Q: The target is a PPC domain-containing protein from Desulfurococcaceae.

Target sequence: MKAVPLRIGEGGVVHAEIERAVASNGLKGGFITGIGGLSEADIGFYNPATREYAREHLEAGGEVIEVASLQGNYLITADGSVSVHLHIVAGLKGRVVAGHLLHGVVKPFLEVFLVETGGEVSEVFTHRAGRIR

Starting binder: GYERAYNEALRNEGADKAFAAFAYIKHDLIRQEWNAKEAGGSSAEIRSLRDQKAEVKAFLRKFRPDIEAERRQ

Predicted starting complex, target first:
């Protein structure tokens, strides 16, 4: 098991930068943890009545969206694509929001560890519905 | 099309940076499709975004062996 540190700088798109790091380091599957700041985020809440995510948009304004917890996993799909699945707990101006992270832009930085457990992740998480929505 | 952008990025910056650029494009297309659905966009518009996303994903898959080859140099 190895851990790869990743610092995403200001303006970086969270999903794209993690996907890049997974590919660049040849990682096959594992989990993700991080802390830091975002300037904006879209957070999803699954609605079983519609079978879609309701979305809440956060915009930092003058402050930073404080990421208390970024958690997730990554795997390689059968067709060879990198799949990244993230949930977040974040604070802004006394409010806390937690849910599925659909989009995030970093400010001033986000400190992430990508932990490799191996290719078996793809064999266990076989039904990753909505994994890039 | 994305083929020209792919070839230029690979030639000028290498597979790692080209992958990054396409990952950003893919993420932006995902957001565009999502916003179009919420705004009541036409089936043609949504299909066009899905087709572009599929094309970009194909190039991202192509980059993975290119990155591996570059790392062996």
């Amino acid at each position: 098991m190895k851990a790869v540190p990743l610092r995403i700088g200001e303006g970086g798109v969270v999903h794209a930068e993690i996907e890049r790091a997974v590919a660049s380091n040849g990682l096959k599957g594992g989990f993700i943890t991080g802390i830091g700041g975002l300037s904006e985020a879209d957070i999803g809440f699954y609605n079983p009545a519609t079978r879609e995510y309701a979305r809440e948009h956060l915009e930092a304004g003058g402050e930073v969206i404080e990421v208390a917890s970024l958690q997730g996993n990554y795997l390689i799909t059968a067709d060879g694509s990198v799949s990244v699945h993230l949930h977040i707990v974040a604070g802004l101006k006394g409010r806390v929001v937690a849910g599925h992270l659909l989009h995030g832009v970093v400010k001033p930085f986000l400190e992430v560890f990508l932990v490799e457990t191996g290719g078996e992740v793809s064999e266990v998480f076989t039904h990753r519905a909505g994994r890039i929505r | 099309g994305y083929e020209r952008a792919y070839n230029e990025a690979l030639r000028n910056e290498g597979a790692d940076k080209a992958f990054a650029a396409f990952a950003y494009i893919k993420h932006d297309l995902i957001r565009q499709e999502w916003n179009a659905k919420e705004a009541g966009g036409s089936s043609a518009e949504i299909r066009s975004l899905r087709d572009q996303k599929a094309e970009v994903k194909a190039f991202l898959r192509k980059f993975r062996p290119d990155i591996e080859a570059e790392r062996r140099q």

A: Every structure and binding outcome here is a computed prediction, with nothing measured in an assay.

Q: The first design changes the binder with A20→L and H27→Y. A20 touches target R20, while H27 rests on target V13, H15 and H103, hydrogen-bonding to the last. Should I prioritize this pair?

A: No particular reason; predicted binding is about the same, so the start remains the parent. L20 adds contact with target E17. Y27 keeps H15 but trades V13 and H103 for A16 and a hydrogen bond to E19. Gains and losses may cancel.

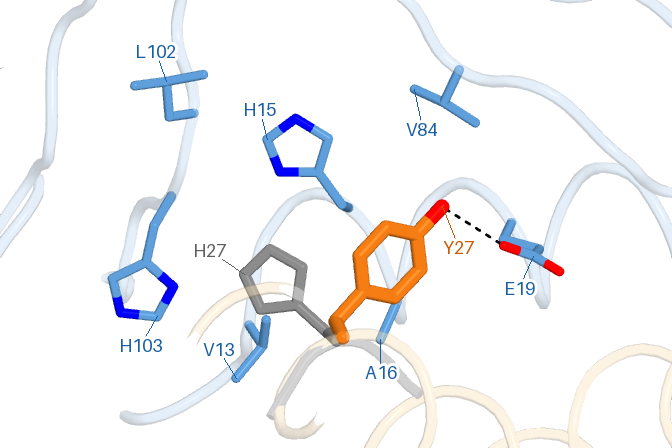
H27→Y near target H15, E19 and H103, with the old side chain gray, the new one orange and target residues blue. Here and below, any dashes link polar atoms that lie close in one sampled model; the text goes by what most predictions agree on, which may be fewer bonds.

Q: On binder helix 3, R64 touches target I76 and hydrogen-bonds to the G80 backbone, despite the like-charged K28 nearby. R71 meets target N25 and bonds to the S24 backbone. Are R64→Y and R71→L likely to strengthen binding?

A: No, they are predicted to weaken it. Y64 lies against target A23 and I76 and bonds to the L27 backbone instead, while L71 only grazes S24. The arginines' backbone bonds may matter more than relieving the repulsion.

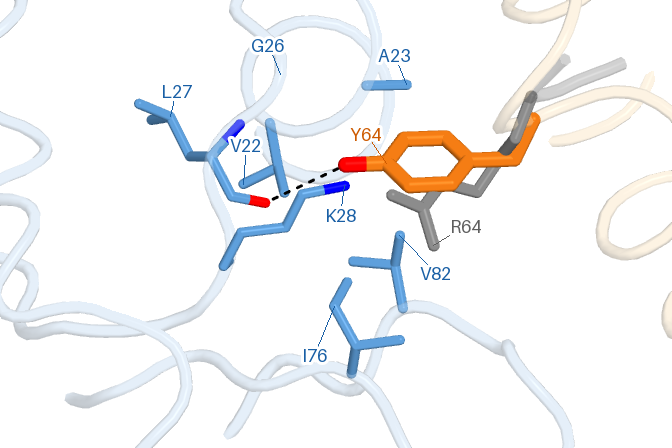
R64→Y among target A23, L27, K28 and I76.

Q: On binder helix 2, D16 forms a salt bridge with target R20, and A23 sits against target A16. True or false: with D16→R and A23→M, the design binds less well than the parent.

A: True, far less well in the prediction. R16 hardly reaches target R20, and an attraction becomes a likely repulsion. M23 adds target E19, but binder F19 loses it, which suggests crowding.

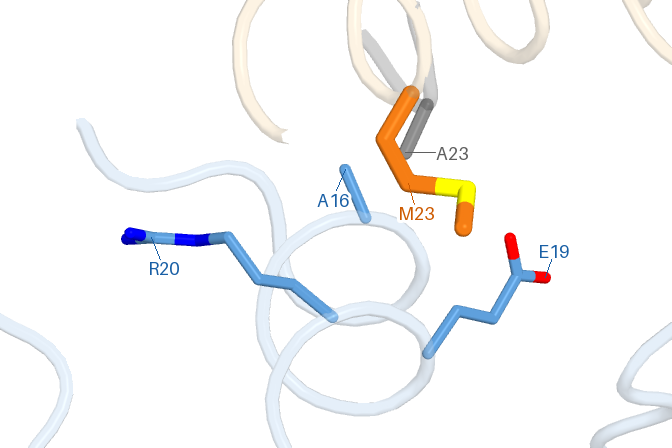
A23→M beside target A16, E19 and R20.

Q: Binder W34 lies on target R55 and L102, and I67 on target A23 and S24. Does W34→Q with I67→V make a weaker or stronger partner?

A: Weaker, the model suggests. Q34 keeps only R55, and V67 has no lasting contact. Both smaller side chains bury less surface, a plausible cause.

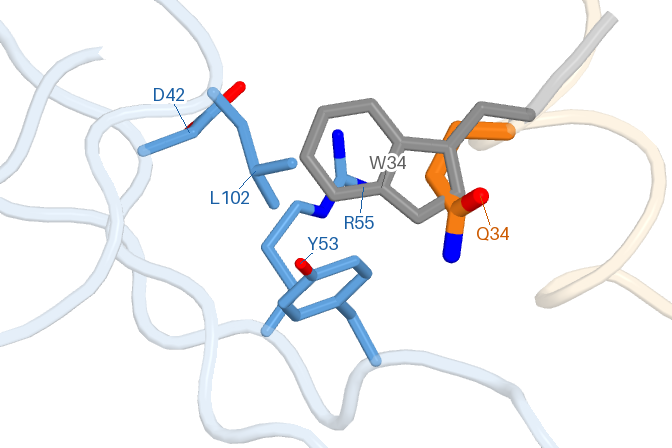
W34→Q near target R55 and L102.

Q: Binder K26 pairs with target E19, and N35 hydrogen-bonds to target R55. Should I prioritize K26→W with N35→D?

A: No, deprioritize it; predicted binding falls sharply. D35 gains a salt bridge to R55 and W26 meets target V13, H15 and A16, but the E19 bridge is gone and the binder shifts. The bulky ring may force that move.

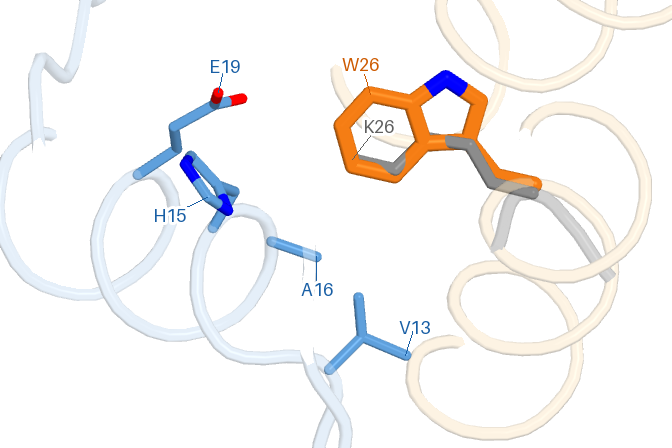
K26→W near target V13, H15, A16 and E19, with the old binder overlaid on the new pose.

Q: Binder K17 only brushes target R20. Y24 covers target V13, A16 and E17, hydrogen-bonding to E17 and the V13 backbone. Are K17→A and Y24→E likely to strengthen binding?

A: No, the model has it much weaker. A17 makes no steady contact, and E24 keeps V13 and A16 but neither hydrogen bond. Those losses, plus a negative charge near target E17, probably dominate.

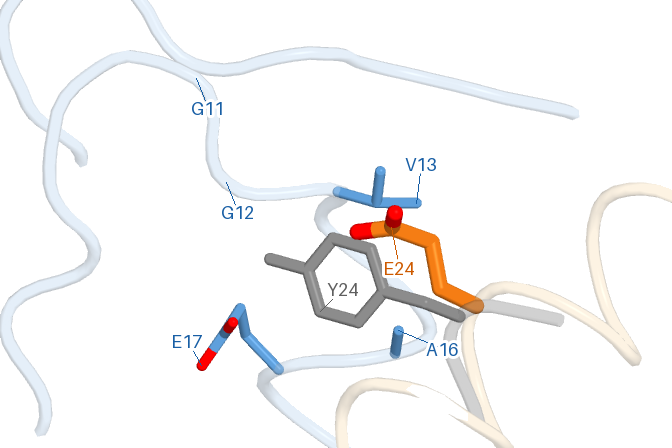
Y24→E beside target V13, A16 and E17.

Q: Binder L60 grazes target E19, and R64 holds target I76 and G80. True or false: L60→R with R64→H binds less well than the parent.

A: True, by a wide predicted margin. H64 loses its hold, and R60 only skims target G80, S81 and V82. The binder moves, and its R61 slips off G80 and S81. Histidine may be too short to anchor this region.

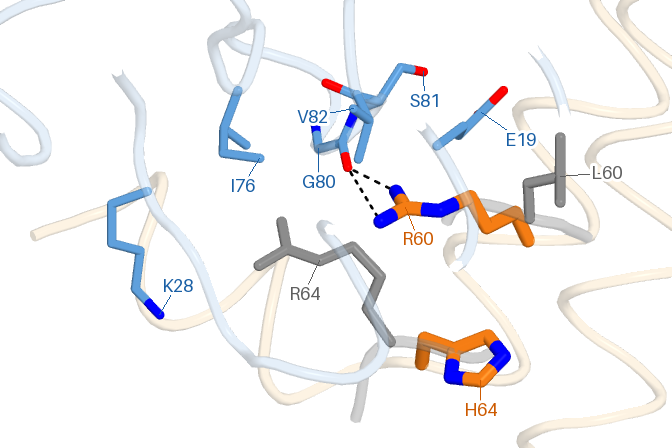
R64→H and L60→R near target I76, G80, S81 and V82.

Q: Binder I30 touches target R133, and E38 forms a salt bridge with target R55. Is the design with I30→R and E38→Q weaker or stronger?

A: Apparently neither, by prediction. R30 is only faintly in touch with target H15 and H100, while Q38 still hydrogen-bonds to R55. A neutral polar partner seems sufficient there.

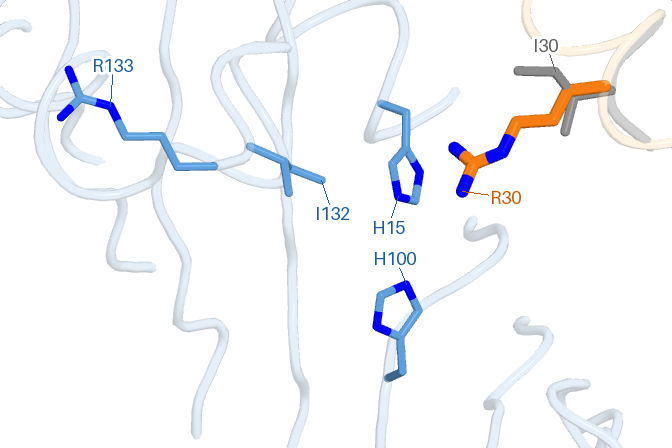
I30→R near target H15, H100 and R133.

Q: Binder Y24 bonds to target V13 and E17, while R31 pairs with target D42 and rests on H103. Should I prioritize Y24→F with R31→K?

A: No; predicted binding drops steeply. F24 keeps the ring's packing but neither hydrogen bond. K31 retains D42 and H103 and adds a bridge to target E40, though binder H27 leaves H103. The missing hydroxyl is a likely cause, but the lysine may contribute.

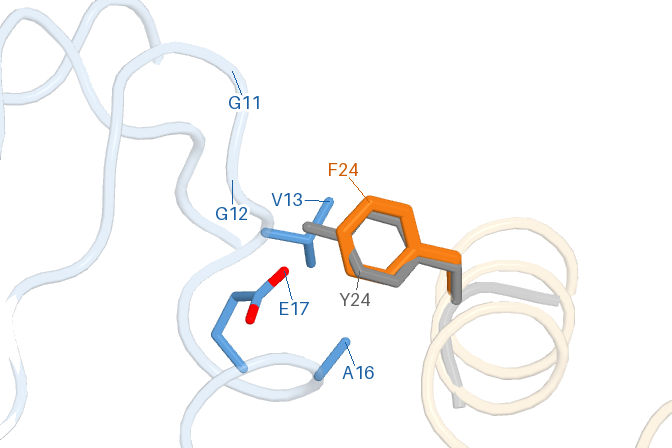
Y24→F against target V13, A16 and E17.

Q: Binder A20 touches target R20, and F59 has no regular target contact. Are A20→L and F59→Y likely to strengthen binding?

A: Yes, the prediction improves, and this design becomes the parent. L20 spans target E17 and R20, plausibly covering their nonpolar stems, while Y59 stays off the target. A20→L gave no net gain alongside H27→Y, so leucine alone cannot take the credit.

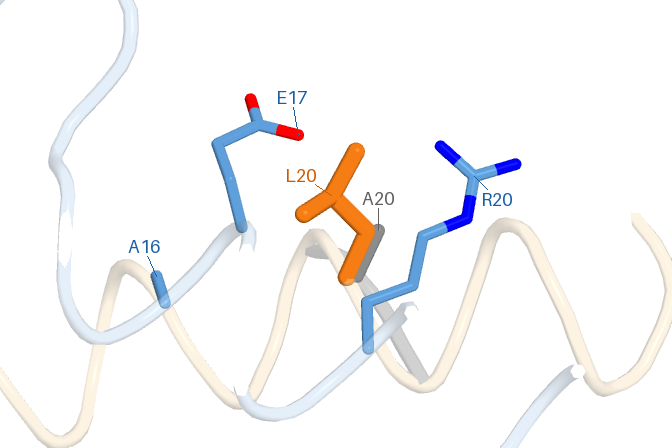
A20→L by target A16, E17 and R20.

Q: Binder H27 still meets target V13, H15 and H103, and F63 makes no steady contact. True or false: with H27→Y and F63→L, the design binds less well than this parent.

A: False; it is predicted to bind better, and both changes carry forward. Y27 lies on target H15 and A16 and hydrogen-bonds to E19. L63 stays off the target, but binder I67 now reaches target R20. Since Y27 appeared earlier without a net gain, subtle repacking within the binder may be involved.

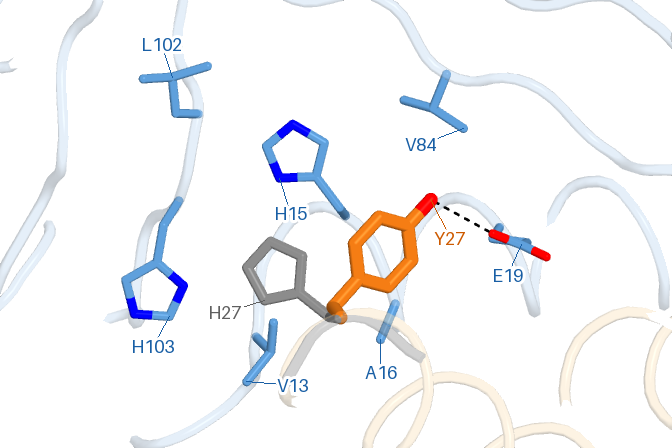
H27→Y among target V13, H15, A16, E19 and H103.

Q: In this parent, Y24 retains its bonds to target V13 and E17, and E68 touches target G26. Does Y24→R with E68→D make a weaker or stronger partner?

A: Weaker, according to the model. R24 touches V13 and bonds to the target G11 backbone, giving up A16 and E17. The shorter D68 only grazes the target. Arginine seems unable to reproduce tyrosine's fit.

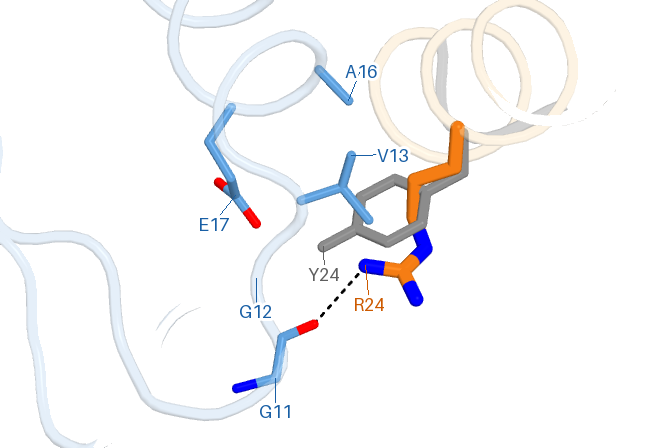
Y24→R near target G11, V13, A16 and E17.

Q: Binder D16 pairs with target R20, and E68 rests on target G26. Should I prioritize D16→T with E68→Y?

A: No, expected binding falls. Y68 adds contact with target N25, but T16 scarcely meets R20. Losing that salt bridge probably outweighs the extra packing.

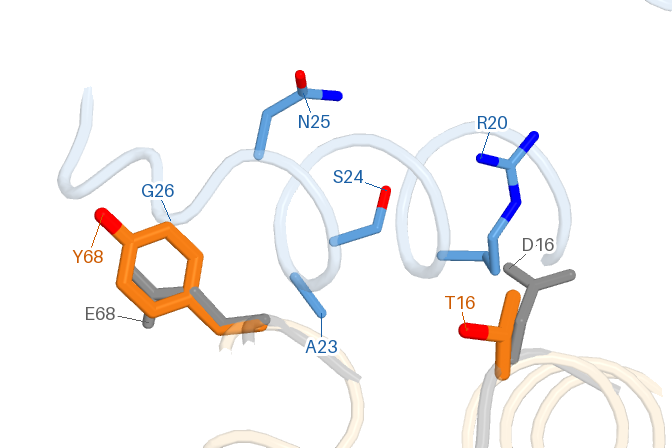
E68→Y and D16→T near target R20, N25 and G26.

Q: Binder R31 now touches only target H103, and E68 touches target G26. Are R31→K and E68→V likely to strengthen binding?

A: No, they probably weaken it, the model says. K31 keeps H103 and gains a bridge to target E40, while V68 barely reaches G26. The contacts don't clearly explain the decline.

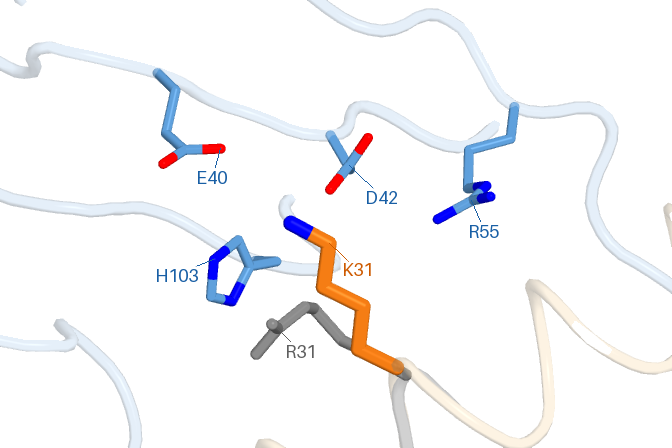
R31→K among target E40, D42 and H103.

Q: Take binder R31, on target H103, and R64, on target I76 and G80. True or false: R31→I with R64→F binds less well than the parent.

A: True, and the predicted loss is large. I31 keeps H103, and F64 nestles against target A23, I76 and V82 without bonding to G80. Every replacement at 64 loses that bond, which suggests it matters, though none comes alone.

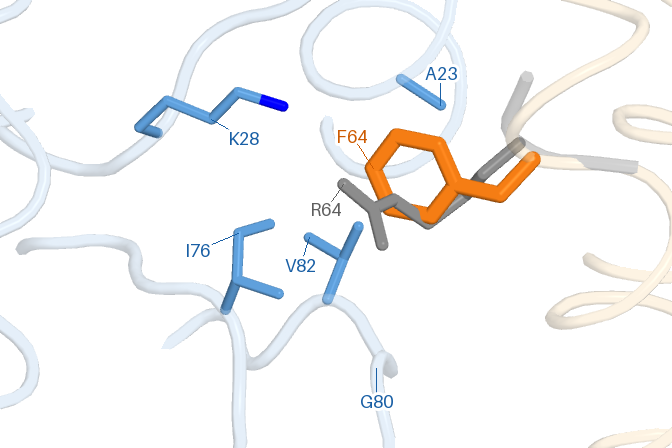
R64→F near target A23, I76, G80 and V82.

Q: Binder F19 covers target E19, R20 and A23. Y27 rests on target H15 and A16 and bonds to E19. Is F19→M with Y27→N weaker or stronger?

A: Weaker, as modelled. M19 keeps R20 and A23, while N27 turns to target V13 and bonds to R133. Both leave target E19, so the rings probably cover this helix better.

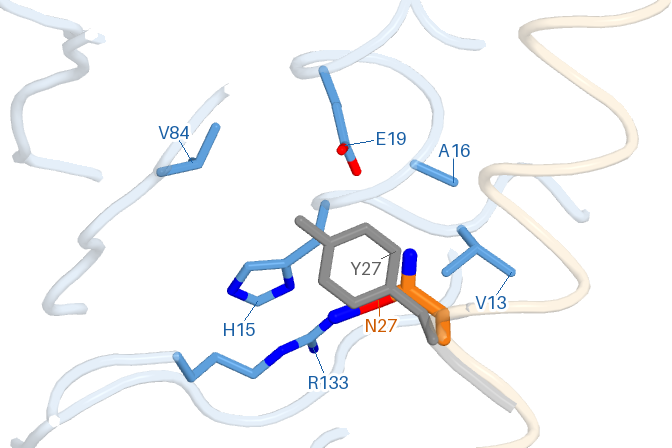
Y27→N near target V13, H15, E19 and R133.

Q: Binder I67 lies against target R20, A23 and S24, while R72 has no stable contact. Should I prioritize I67→S with R72→N?

A: No, predicted binding declines. Neither new residue holds the target, and binder E68 and R71 lose contacts too. Like valine, serine seems too small for position 67.

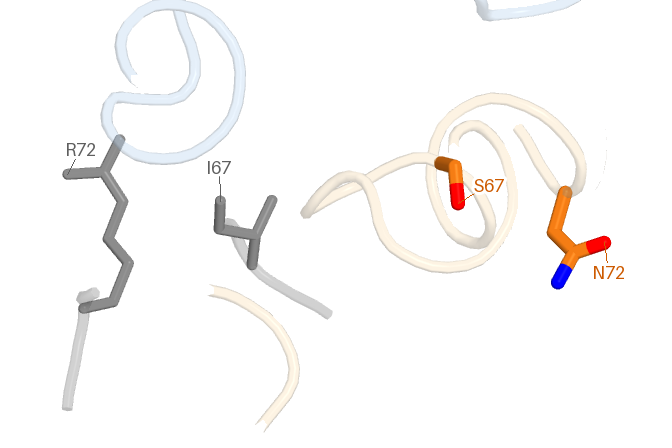
I67→S and R72→N, with the old binder overlaid on the new pose and no target residue near enough to draw.

Q: Binder F19 and Y24 together cover target V13, A16, E19, R20 and A23. Are F19→T and Y24→V likely to strengthen binding?

A: No, a large loss is predicted. Neither small side chain keeps a steady contact, and the binder shifts. Removing both rings probably takes away the center of the interface.

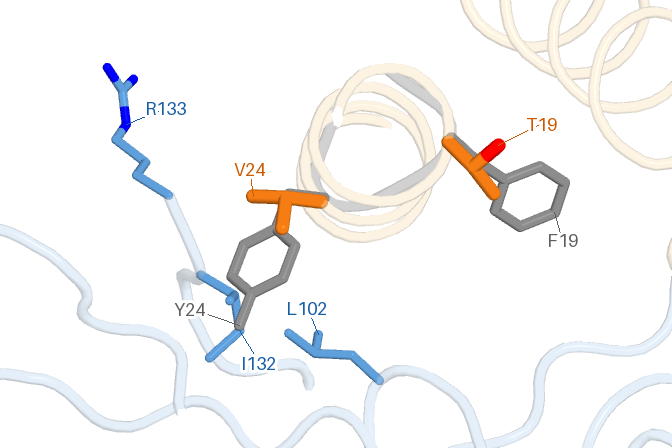
Y24→V and F19→T with target L102, I132 and R133, the old binder overlaid on the new pose.

Q: Binder K26 pairs with target E19, and R71 touches target S24 and hydrogen-bonds to N25. True or false: K26→E with R71→K binds less well than the parent.

A: True, far less well by prediction, and the model cannot place this binder reliably. New contacts are therefore unknown, though E26 would plausibly repel target E19.

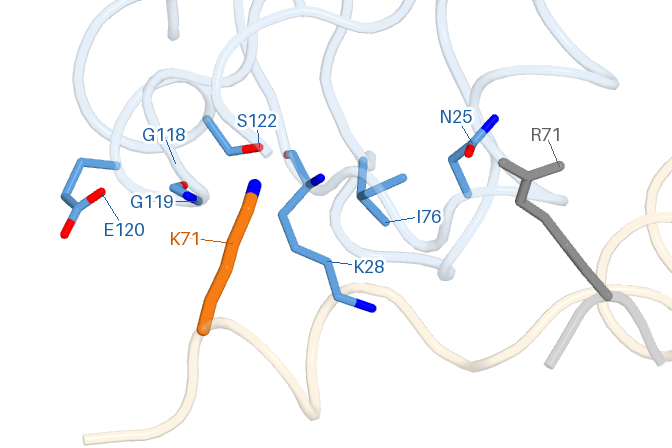
R71→K near target N25 and K28, with the variant overlaid on the parent's pose.

Q: Which design comes out best overall?

A: The one carrying A20→L, H27→Y, F59→Y and F63→L. It is predicted to bind far better than the start, with a confidently modelled interface.

Its sequence is: GYERAYNEALRNEGADKAFLAFAYIKYDLIRQEWNAKEAGGSSAEIRSLRDQKAEVKAYLRKLRPDIEAERRQ

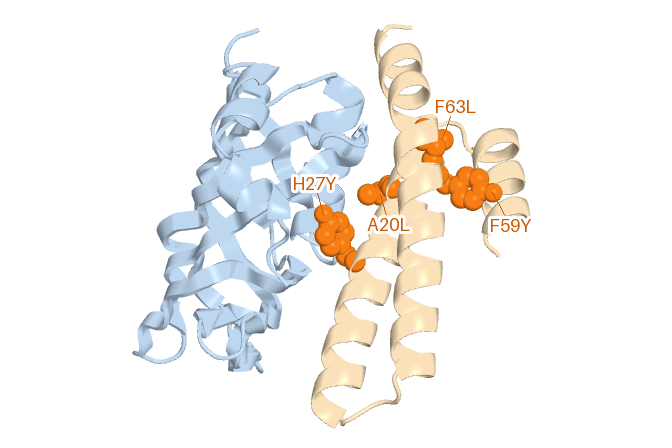
The whole final complex, with the target pale blue, the binder pale orange and the changed side chains as orange spheres.

Q: What does this target want from a binder?

A: With the caution that changes always come in pairs, the predictions favor rings at binder positions 19, 24 and 27 along the target helix that includes A16, E19 and R20. Tyrosine suits 24 especially, apparently because it both packs and hydrogen-bonds. Around these rings, binder L20 adds cover, D16 complements target R20, and K26 complements target E19. Further along, binder R31 and W34 meet target H103, with W34 and a polar residue at 38 holding target R55.

On binder helix 3, the favored designs keep R61, R64 and R71 for polar contacts with target loops and helix ends, and I67 for packing. Y59 and L63 accompany the gains without steady target contact.

The predictions argue against reversing the charges at binder 16 or 26, shrinking 19, 24, 34 or 67, adding bulk at 23 or 26, and trading a hydrogen bond at 24 or 64 for packing alone.